The target is cysteine dioxygenase from the fungus Trichophyton, an iron enzyme that oxidizes cysteine. The binding site takes in the target's loop from S103 to D107, a stretch from Y127 to L143 that includes W129 and a short helix, and G164, L165 and K167 nearby is listed along the sequence below.

Target sequence: MPFIENQTATADPIVPVDVKGKDAFHKLVDDLSAVLGPSSGLDSDDVDPMDIQKLMEGYVSNHEEWQRYALADESRAYTRNLVDEGNGKSNLLIFVWNPGKSSPIHDHANAHCVMKILHGSLKEHRYDWPEQDKINNGEACPLTVTKETILRENEVAYMSDKLGLHKISNPDPNDFAISLHCK

The starting design is a 72-residue minibinder: QRRPRPVEFTMNLDDDGDGGPTVQLAILVEDEDGDNNQLVIIFEDPNGEEMAIAVPVDEDDDFEAVIRRALQ

Structure prediction before any mutation:
């Protein structure tokens, strides 16, 4: 049969167009990339984190769609797996958290992230800054947990630059937790 | 008034593998005048408890050495 004129401009494309990138997850990736545009990511005044959060909230996790990114490494608390560089300045990452493992406690100043749980649960601990009077004597003192939040599958959290000290952990001693991060 | 700013470093104090303290974060807290600076060290003790200790420092001190002494 004669070919369509617009389909013969290049060398014979042997591989049919695999529309797997058009499943709901990869549509989310495309939509997130479009919102980020040419901006520098969530740190930019040009991007509203609410738009990112709403897109992520609209996706219902289906592990068949993202599992190829979910690569574990037993030697680490968690892995960070690149899904998409988006506009070349921001990243979509899938984190795979080993059972019972956590991030270090860190200061979230000047950092923004929208996080969605794809599988399992994650727990966030928030801490007050240690009281200076208690620590001025050169004695170790316990940190004060001010808030605990459990995020379950499909829930989305915006991690603004105003969080202060916090830690993310996988509270399940038997199963991975998997999360999608837009930065 | 003091303004904290993080000091980036990676440090593992479990040199002999016996489950010694693990440093999570070190924060330089400067006096307004810069005369009385402290390094606030946030760490996990061997029992898994999250702790903080503050030690005096100068800005040109070797912070890794300061941390090692504080937690040893």
């Amino acid at each position: 049969m004669p070919f369509i004129e617009n389909q013969t401009a290049t060398a014979d494309p042997i591989v049919p167009v695999d529309v797997k990138g058009k499943d709901a997850f990869h549509k989310l990736v495309d939509d997130l990339s479009a919102v980020l545009g040419p901006s520098s990511g969530l740190d930019s005044d040009d991007v509203d984190p609410m738009d990112i959060q709403k897109l992520m909230e609209g996706y219902v996790s289906n592990h068949e769609e993202w599992q190829r990114y979910a690569l574990a490494d037993e030697s680490r608390a968690y892995t960070r797996n690149l899904v998409d560089e988006g506009n070349g300045k921001s990243n979509l990452l899938i984190f795979v958290w080993n059972p019972g493992k956590s991030s270090p406690i860190h200061d979230h100043a000047n950092a923004h992230c929208v996080m969605k749980i794809l599988h399992g649960s994650l727990k966030e601990h928030r801490y007050d800054w240690p009281e200076q009077d208690k620590i001025n004597n050169g004695e170790a003192c316990p940190l004060t947990v001010t808030k605990e939040t459990i995020l379950r599958e499909n829930e989305v959290a915006y991690m603004s630059d105003k969080l202060g000290l916090h830690k993310i952990s996988n509270p399940d001693p038997n199963d991975f937790a998997i999360s999608l991060h837009c930065k | 008034q003091r303004r904290p700013r993080p000091v980036e470093f990676t440090m593992n104090l479990d040199d002999d593998g016996d489950g010694g303290p693990t440093v999570q974060l070190a924060i330089l807290v400067e006096d307004e005048d810069g005369d009385n600076n402290q390094l606030v060290i946030i760490f996990e003790d061997p029992n898994g408890e999250e702790m903080a200790i503050a030690v005096p420092v100068d800005e040109d001190d070797d912070f890794e050495a300061v941390i090692r002494r504080a937690l040893q």

None of these binders has been made or tested, so every structure and binding effect described here is a prediction. The binder meets the target through its β-strands, with strand 4 pairing with the backbone of target C141 and L143. Each design is built on and compared with the current lead, initially the starting design. Residues belong to the binder unless marked as the target's.

## Design 1: Q24G/M51F

Q24 in strand 2 rests against target I105, and M51 in strand 4 lies along target A140, C141 and P142. With both replaced, the design ranks worse and is set aside.

F51 keeps the partners of the methionine, but G24 only grazes target P104 and I105, and P4 loses target W129. E44 gains a salt bridge to target K167. Removing the side chain that covered target I105 is a plausible cost, although the ring at position 51 may contribute.

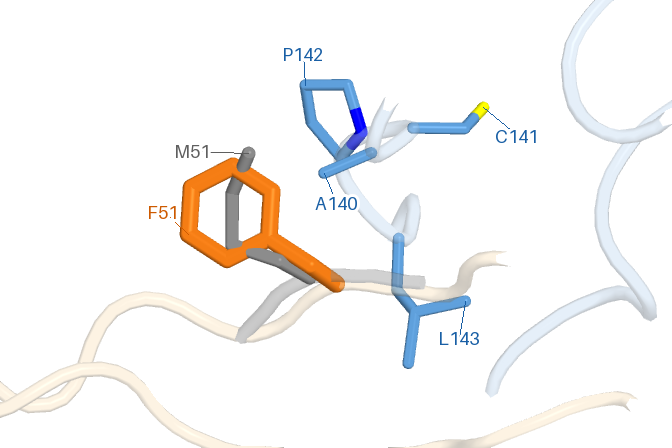
M51F beside target A140, C141, P142 and L143, with the old side chain gray, the new one orange and target residues blue. Dashes in these pictures mark polar contacts in a single prediction; the text counts only contacts that most of the models share.

## Design 2: P4D/I27F

P4 in strand 1 and I27 in strand 2 both contact the indole ring of target W129. The ranking is essentially unchanged, and the current lead stays.

F27 still meets the tryptophan, while D4 has no stable partner and L25 loses target H106. The larger ring may offset those losses, or the lost contacts may matter little.

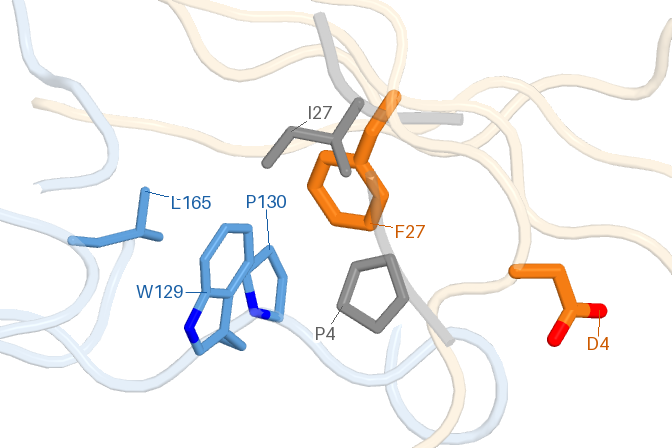
I27F and P4D with target W129, P130 and L165.

## Design 3: I27V/E50W

I27 touches target W129. E50 in strand 4 lies against target I105 and Y127, hydrogen-bonds to that tyrosine, forms a salt bridge with target K167 and pairs with the backbone of target L143. Predicted binding is weaker after these edits, and neither is kept.

W50 retains the backbone bond and contacts target I105 and L143, but gives up the tyrosine and lysine. V27 still reaches target W129, whereas P4 and Q24 lose their contacts. Tryptophan cannot replace the charge pairing of a carboxylate, which probably explains part of the drop.

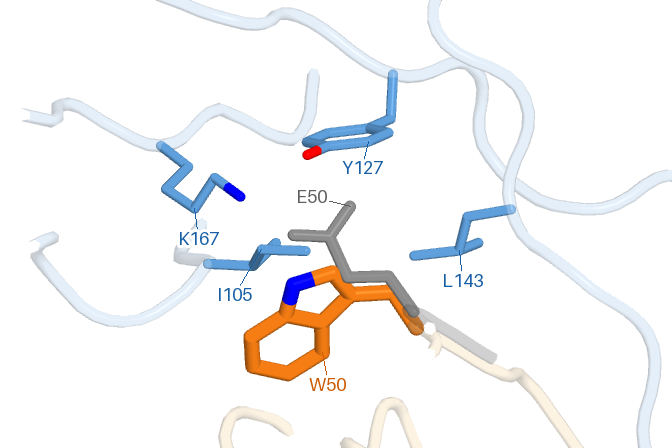
E50W with target I105, Y127, L143 and K167.

## Design 4: A54G

The methyl group of A54, in strand 4, sits against target I135. Its removal is favored by the calculation, and this design becomes the current lead.

G54 only brushes target I135 and G138, while Q38 adds a hydrogen bond to target Q132. Glycine's small size and backbone freedom may let the binder settle better against the target's helix.

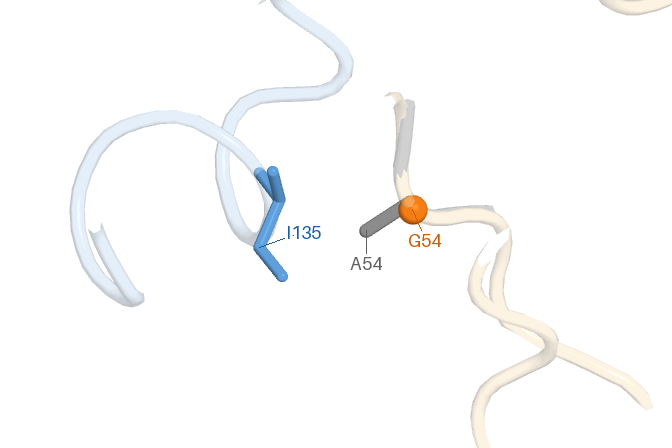
A54G next to target I135.

## Design 5: I42P

In the current lead, I42 in strand 3 contacts target I105 and L143. The proline variant ranks worse and is dropped.

P42 reaches only target I105, and V40 loses target I135, although I27, F43 and A52 pick up contacts. Proline is shorter, lacks a backbone NH and fits poorly within a β-strand, so it likely disturbs the sheet as well as covering less hydrophobic surface.

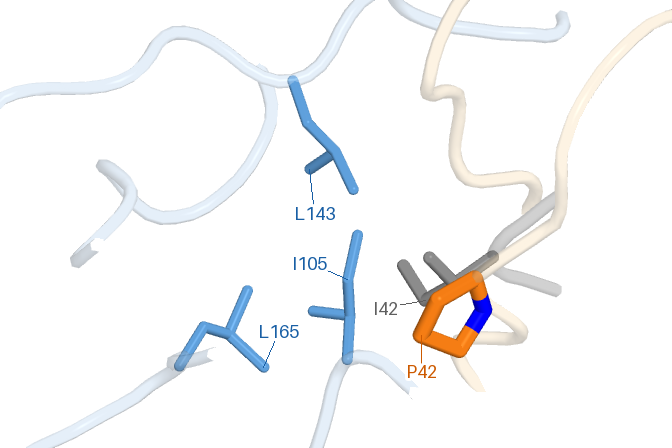
I42P among target I105, L143 and L165.

## Design 6: A52G

A52 in strand 4 places its methyl against target P130 and pairs with the backbone of target C141. The calculation disfavors glycine here, so alanine stays.

The backbone bond survives, but position 52 no longer touches the proline. I42 now contacts target P130, and V29 loses target W129. Unlike the methyl at position 54, this one appears to fill useful space, and glycine may also loosen the paired strand.

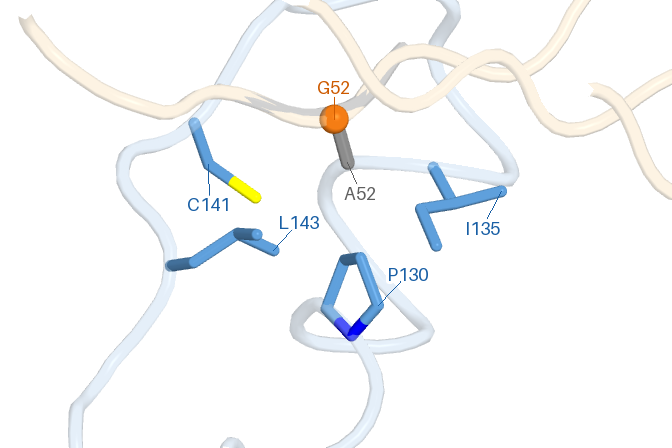
A52G with target P130, I135, C141 and L143.

## Design 7: P4R/Q24E

P4 contacts target W129, and Q24 contacts target I105. Together, the edits make predicted binding stronger, and both pass into the current lead.

R4 lies against the tryptophan. E24 touches target P104 and I105 and hydrogen-bonds to the latter's backbone. E50 loses its hydrogen bond to target Y127 while gaining contact with target L143. A carboxylate is a good acceptor for a backbone NH, and arginine suits an aromatic face, so either edit could account for the gain.

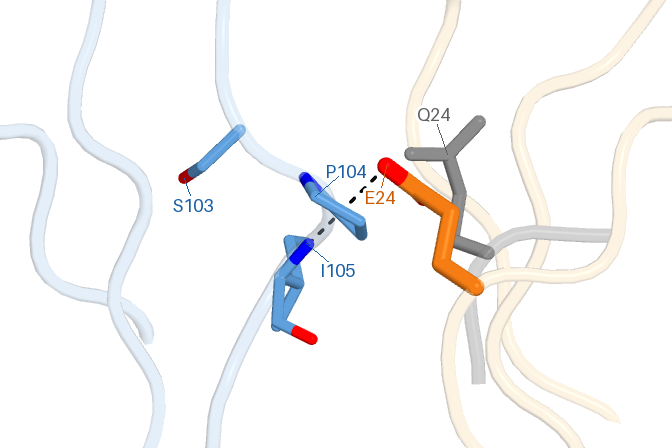
Q24E beside target S103, P104 and I105.

## Design 8: G19A

G19 lies in a loop and has no persistent contact with the target. Alanine leaves predicted binding about the same and is not adopted.

A19 also makes no lasting contact, consistent with a position outside the interface.

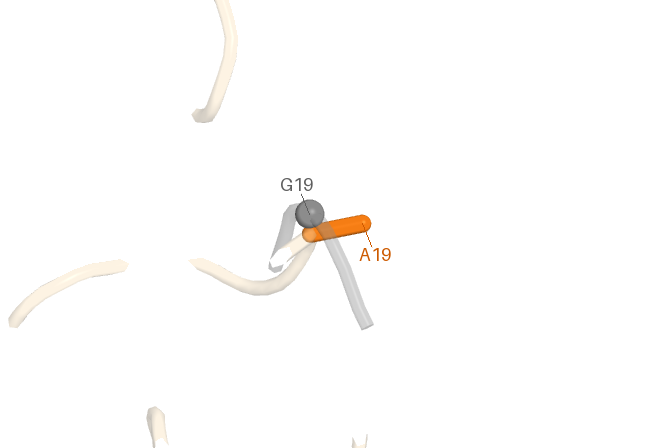
G19A, with no target residue close enough to be drawn.

## Design 9: M51D/G54N

M51 covers target A140, C141 and P142, while G54 lightly touches target I135 and G138. This design ranks far worse and is discarded.

The binder can no longer be placed reliably on the target, so no new contacts can be assigned. Aspartate would put a charge on a largely nonpolar patch, and asparagine would add bulk where even alanine is disfavored. Either could upset the pairing of strand 4.

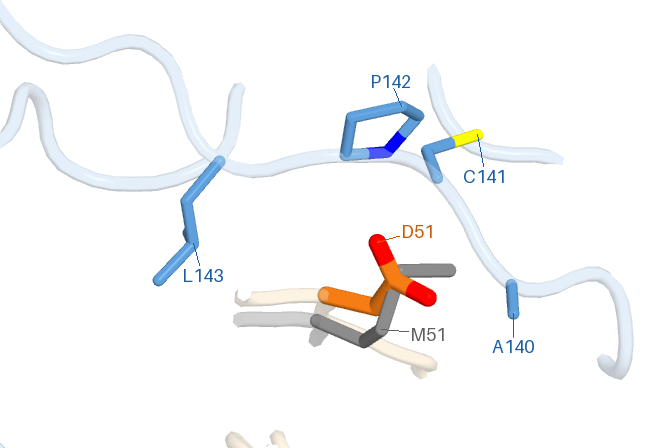
M51D with target A140, C141, P142 and L143.

## Design 10: Q38R/I42F

Both positions are in strand 3, where Q38 hydrogen-bonds to target Q132 and N136, and I42 contacts target I105 and L143. The calculation shows no clear preference, and the current lead is retained.

R38 lies against target I135 and N136 and bonds to their backbone. F42 spreads over target W129, P130, L143 and L165, but neither it nor E24 now touches target I105. The new contacts seem to compensate for the old ones without improving on them.

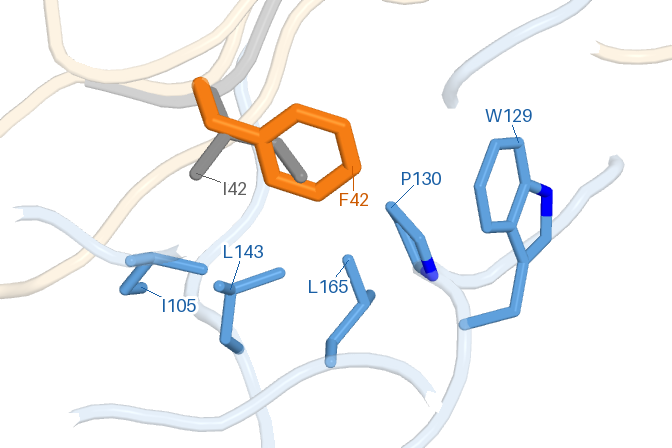
I42F with target I105, W129, P130, L143 and L165.

## Design 11: V29L/R69E

V29 in strand 2 touches target W129, while R69 in the binder's helix has no regular partner on the target. The design ranks about level with the current lead, which stays.

L29 keeps the tryptophan contact, and E69 remains outside the interface. Position 29 appears to accept either aliphatic side chain.

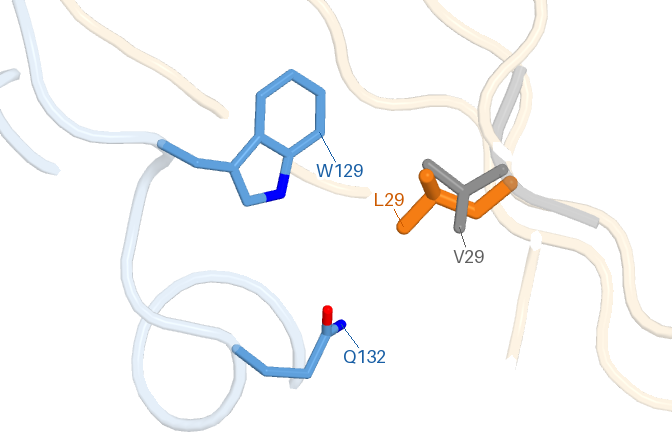
V29L near target W129 and Q132.

## Design 12: D14L/I27L

D14 is a loop residue without a stable target contact, and I27 rests on target W129. The pair is favored by the calculation and carried forward as the current lead.

L27 touches target D107 as well as W129, and in this design R4 forms a salt bridge with that aspartate. Leucine branches farther from the backbone than isoleucine, which may fit this spot better. L14 does not engage the target, but an indirect effect cannot be excluded.

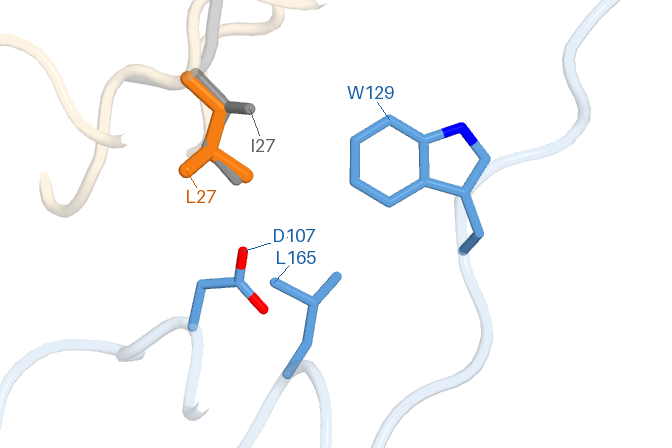
I27L with target D107, W129 and L165.

## Design 13: R4K/Q38Y

R4 bridges to target D107 and lies against target W129, while Q38 hydrogen-bonds to target Q132 and N136. Predicted binding weakens, so the edits are not kept.

K4 retains only the tryptophan contact, and Y38 touches target N136 without either hydrogen bond. L25 loses target I105, and L27 loses target D107. Positive charge alone evidently does not preserve the salt bridge, and the missing polar interactions at either position may explain the result.

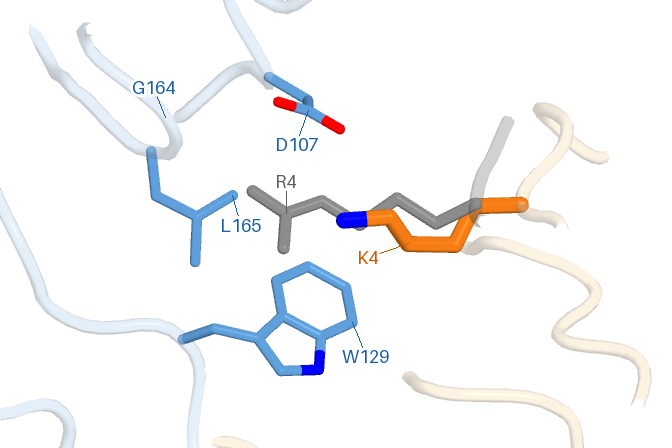
R4K with target D107, W129, G164 and L165.

## Design 14: V29L/I42F

V29 contacts target W129, and I42 in the current lead lies against target I105 and L165. Combining these edits makes little difference to the ranking, and the lead is unchanged.

L29 stays on the tryptophan. F42 again reaches target W129, P130, L143 and L165, while it and E24 lose target I105. As in design 10, the ring seems to trade one hydrophobic contact surface for another.

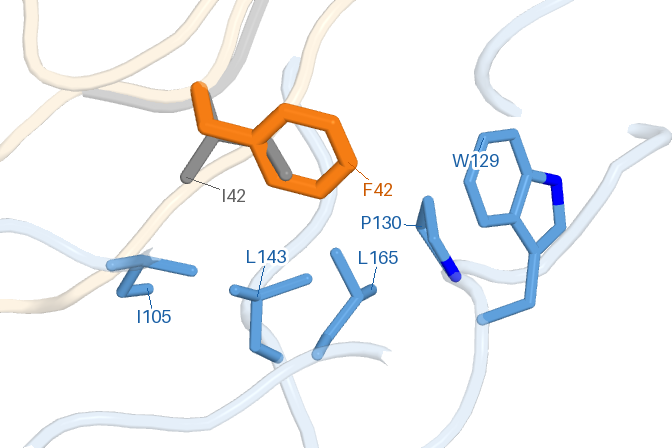
I42F surrounded by target I105, W129, P130, L143 and L165.

## Design 15: R4Y/Q38M

R4 engages target D107 and W129, and the amide of Q38 bonds to target Q132 and N136. The calculation disfavors the replacements, and both original residues remain.

Y4 keeps the tryptophan contact but offers the aspartate only a neutral hydrogen bond. M38 touches target I135 and N136 without hydrogen bonding. L25, L27 and V29 also lose contacts. As in design 13, the salt bridge and the amide's bonds disappear together, so their shares of the loss cannot be separated.

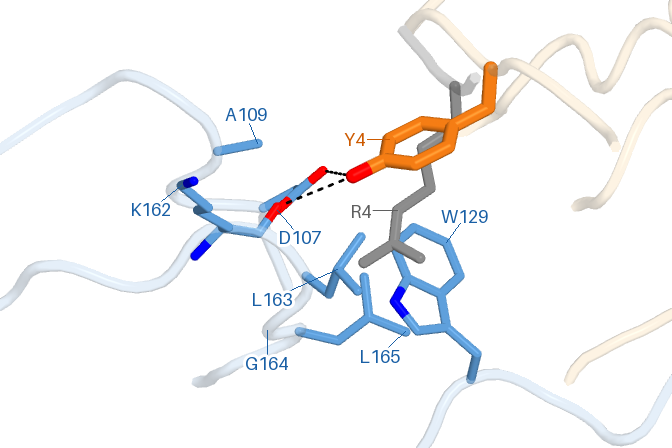
R4Y with nearby target residues including D107, W129 and L165.

## Design 16: L27I/G54A

L27 contacts target D107 and W129, and G54 skims target I135 and G138. Restoring the starting residues at both positions ranks worse, and the current lead holds.

I27 touches only the tryptophan, and A54 again meets target I135. R4 loses its salt bridge, L25 loses target I105, and V29 loses target W129. The result agrees with designs 4 and 12, although it does not isolate position 27.

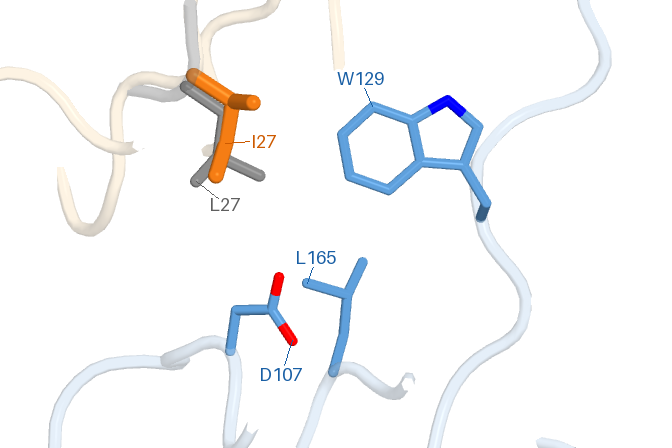
L27I with target D107, W129 and L165.

## Final design and target preferences

The best design overall is design 12, which carries P4R/D14L/Q24E/I27L/A54G. It ranks far better than the starting design, and its interface is predicted with confidence.

Final sequence: QRRRRPVEFTMNLLDDGDGGPTVELALLVEDEDGDNNQLVIIFEDPNGEEMAIGVPVDEDDDFEAVIRRALQ

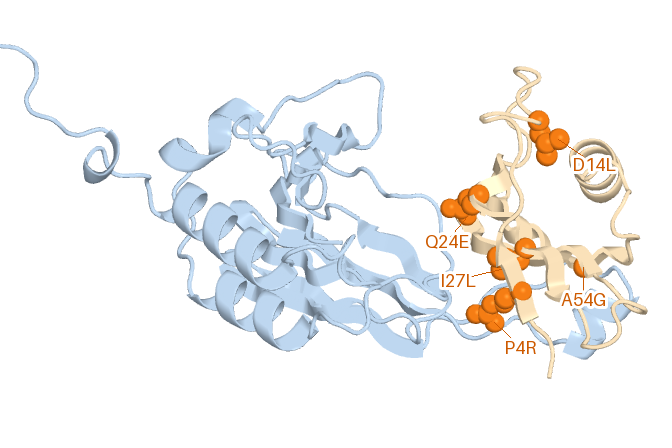
The final complex, with the target pale blue, the binder pale orange and side chains that differ from the start shown as orange spheres.

The predictions favor a binder whose strand 4 pairs with the backbone of target C141 and L143. Along that strand, they favor glutamate at 50 facing target K167, a nonpolar residue such as methionine at 51, alanine at 52 against target P130, and glycine at 54. The preferences at 52 and 54 rest on single edits, whereas most others are inferred from paired ones.

Around target W129, the favored arrangement is arginine at 4, which also pairs with target D107, leucine at 27, and valine or leucine at 29. Position 42 accepts isoleucine or phenylalanine. Polar anchors flank this hydrophobic center, with E24 bonding to the backbone of target I105 and Q38 to target Q132 and N136. Arginine also appears tolerated at 38.

The calculations argue against proline at 42, glycine at 52, and aspartate at 51 combined with asparagine at 54. They also disfavor designs that give up the polar interactions at 4, 38 and 50 or strip the side chain from 24. Edits at 19 and 69, away from the interface, show no predicted benefit.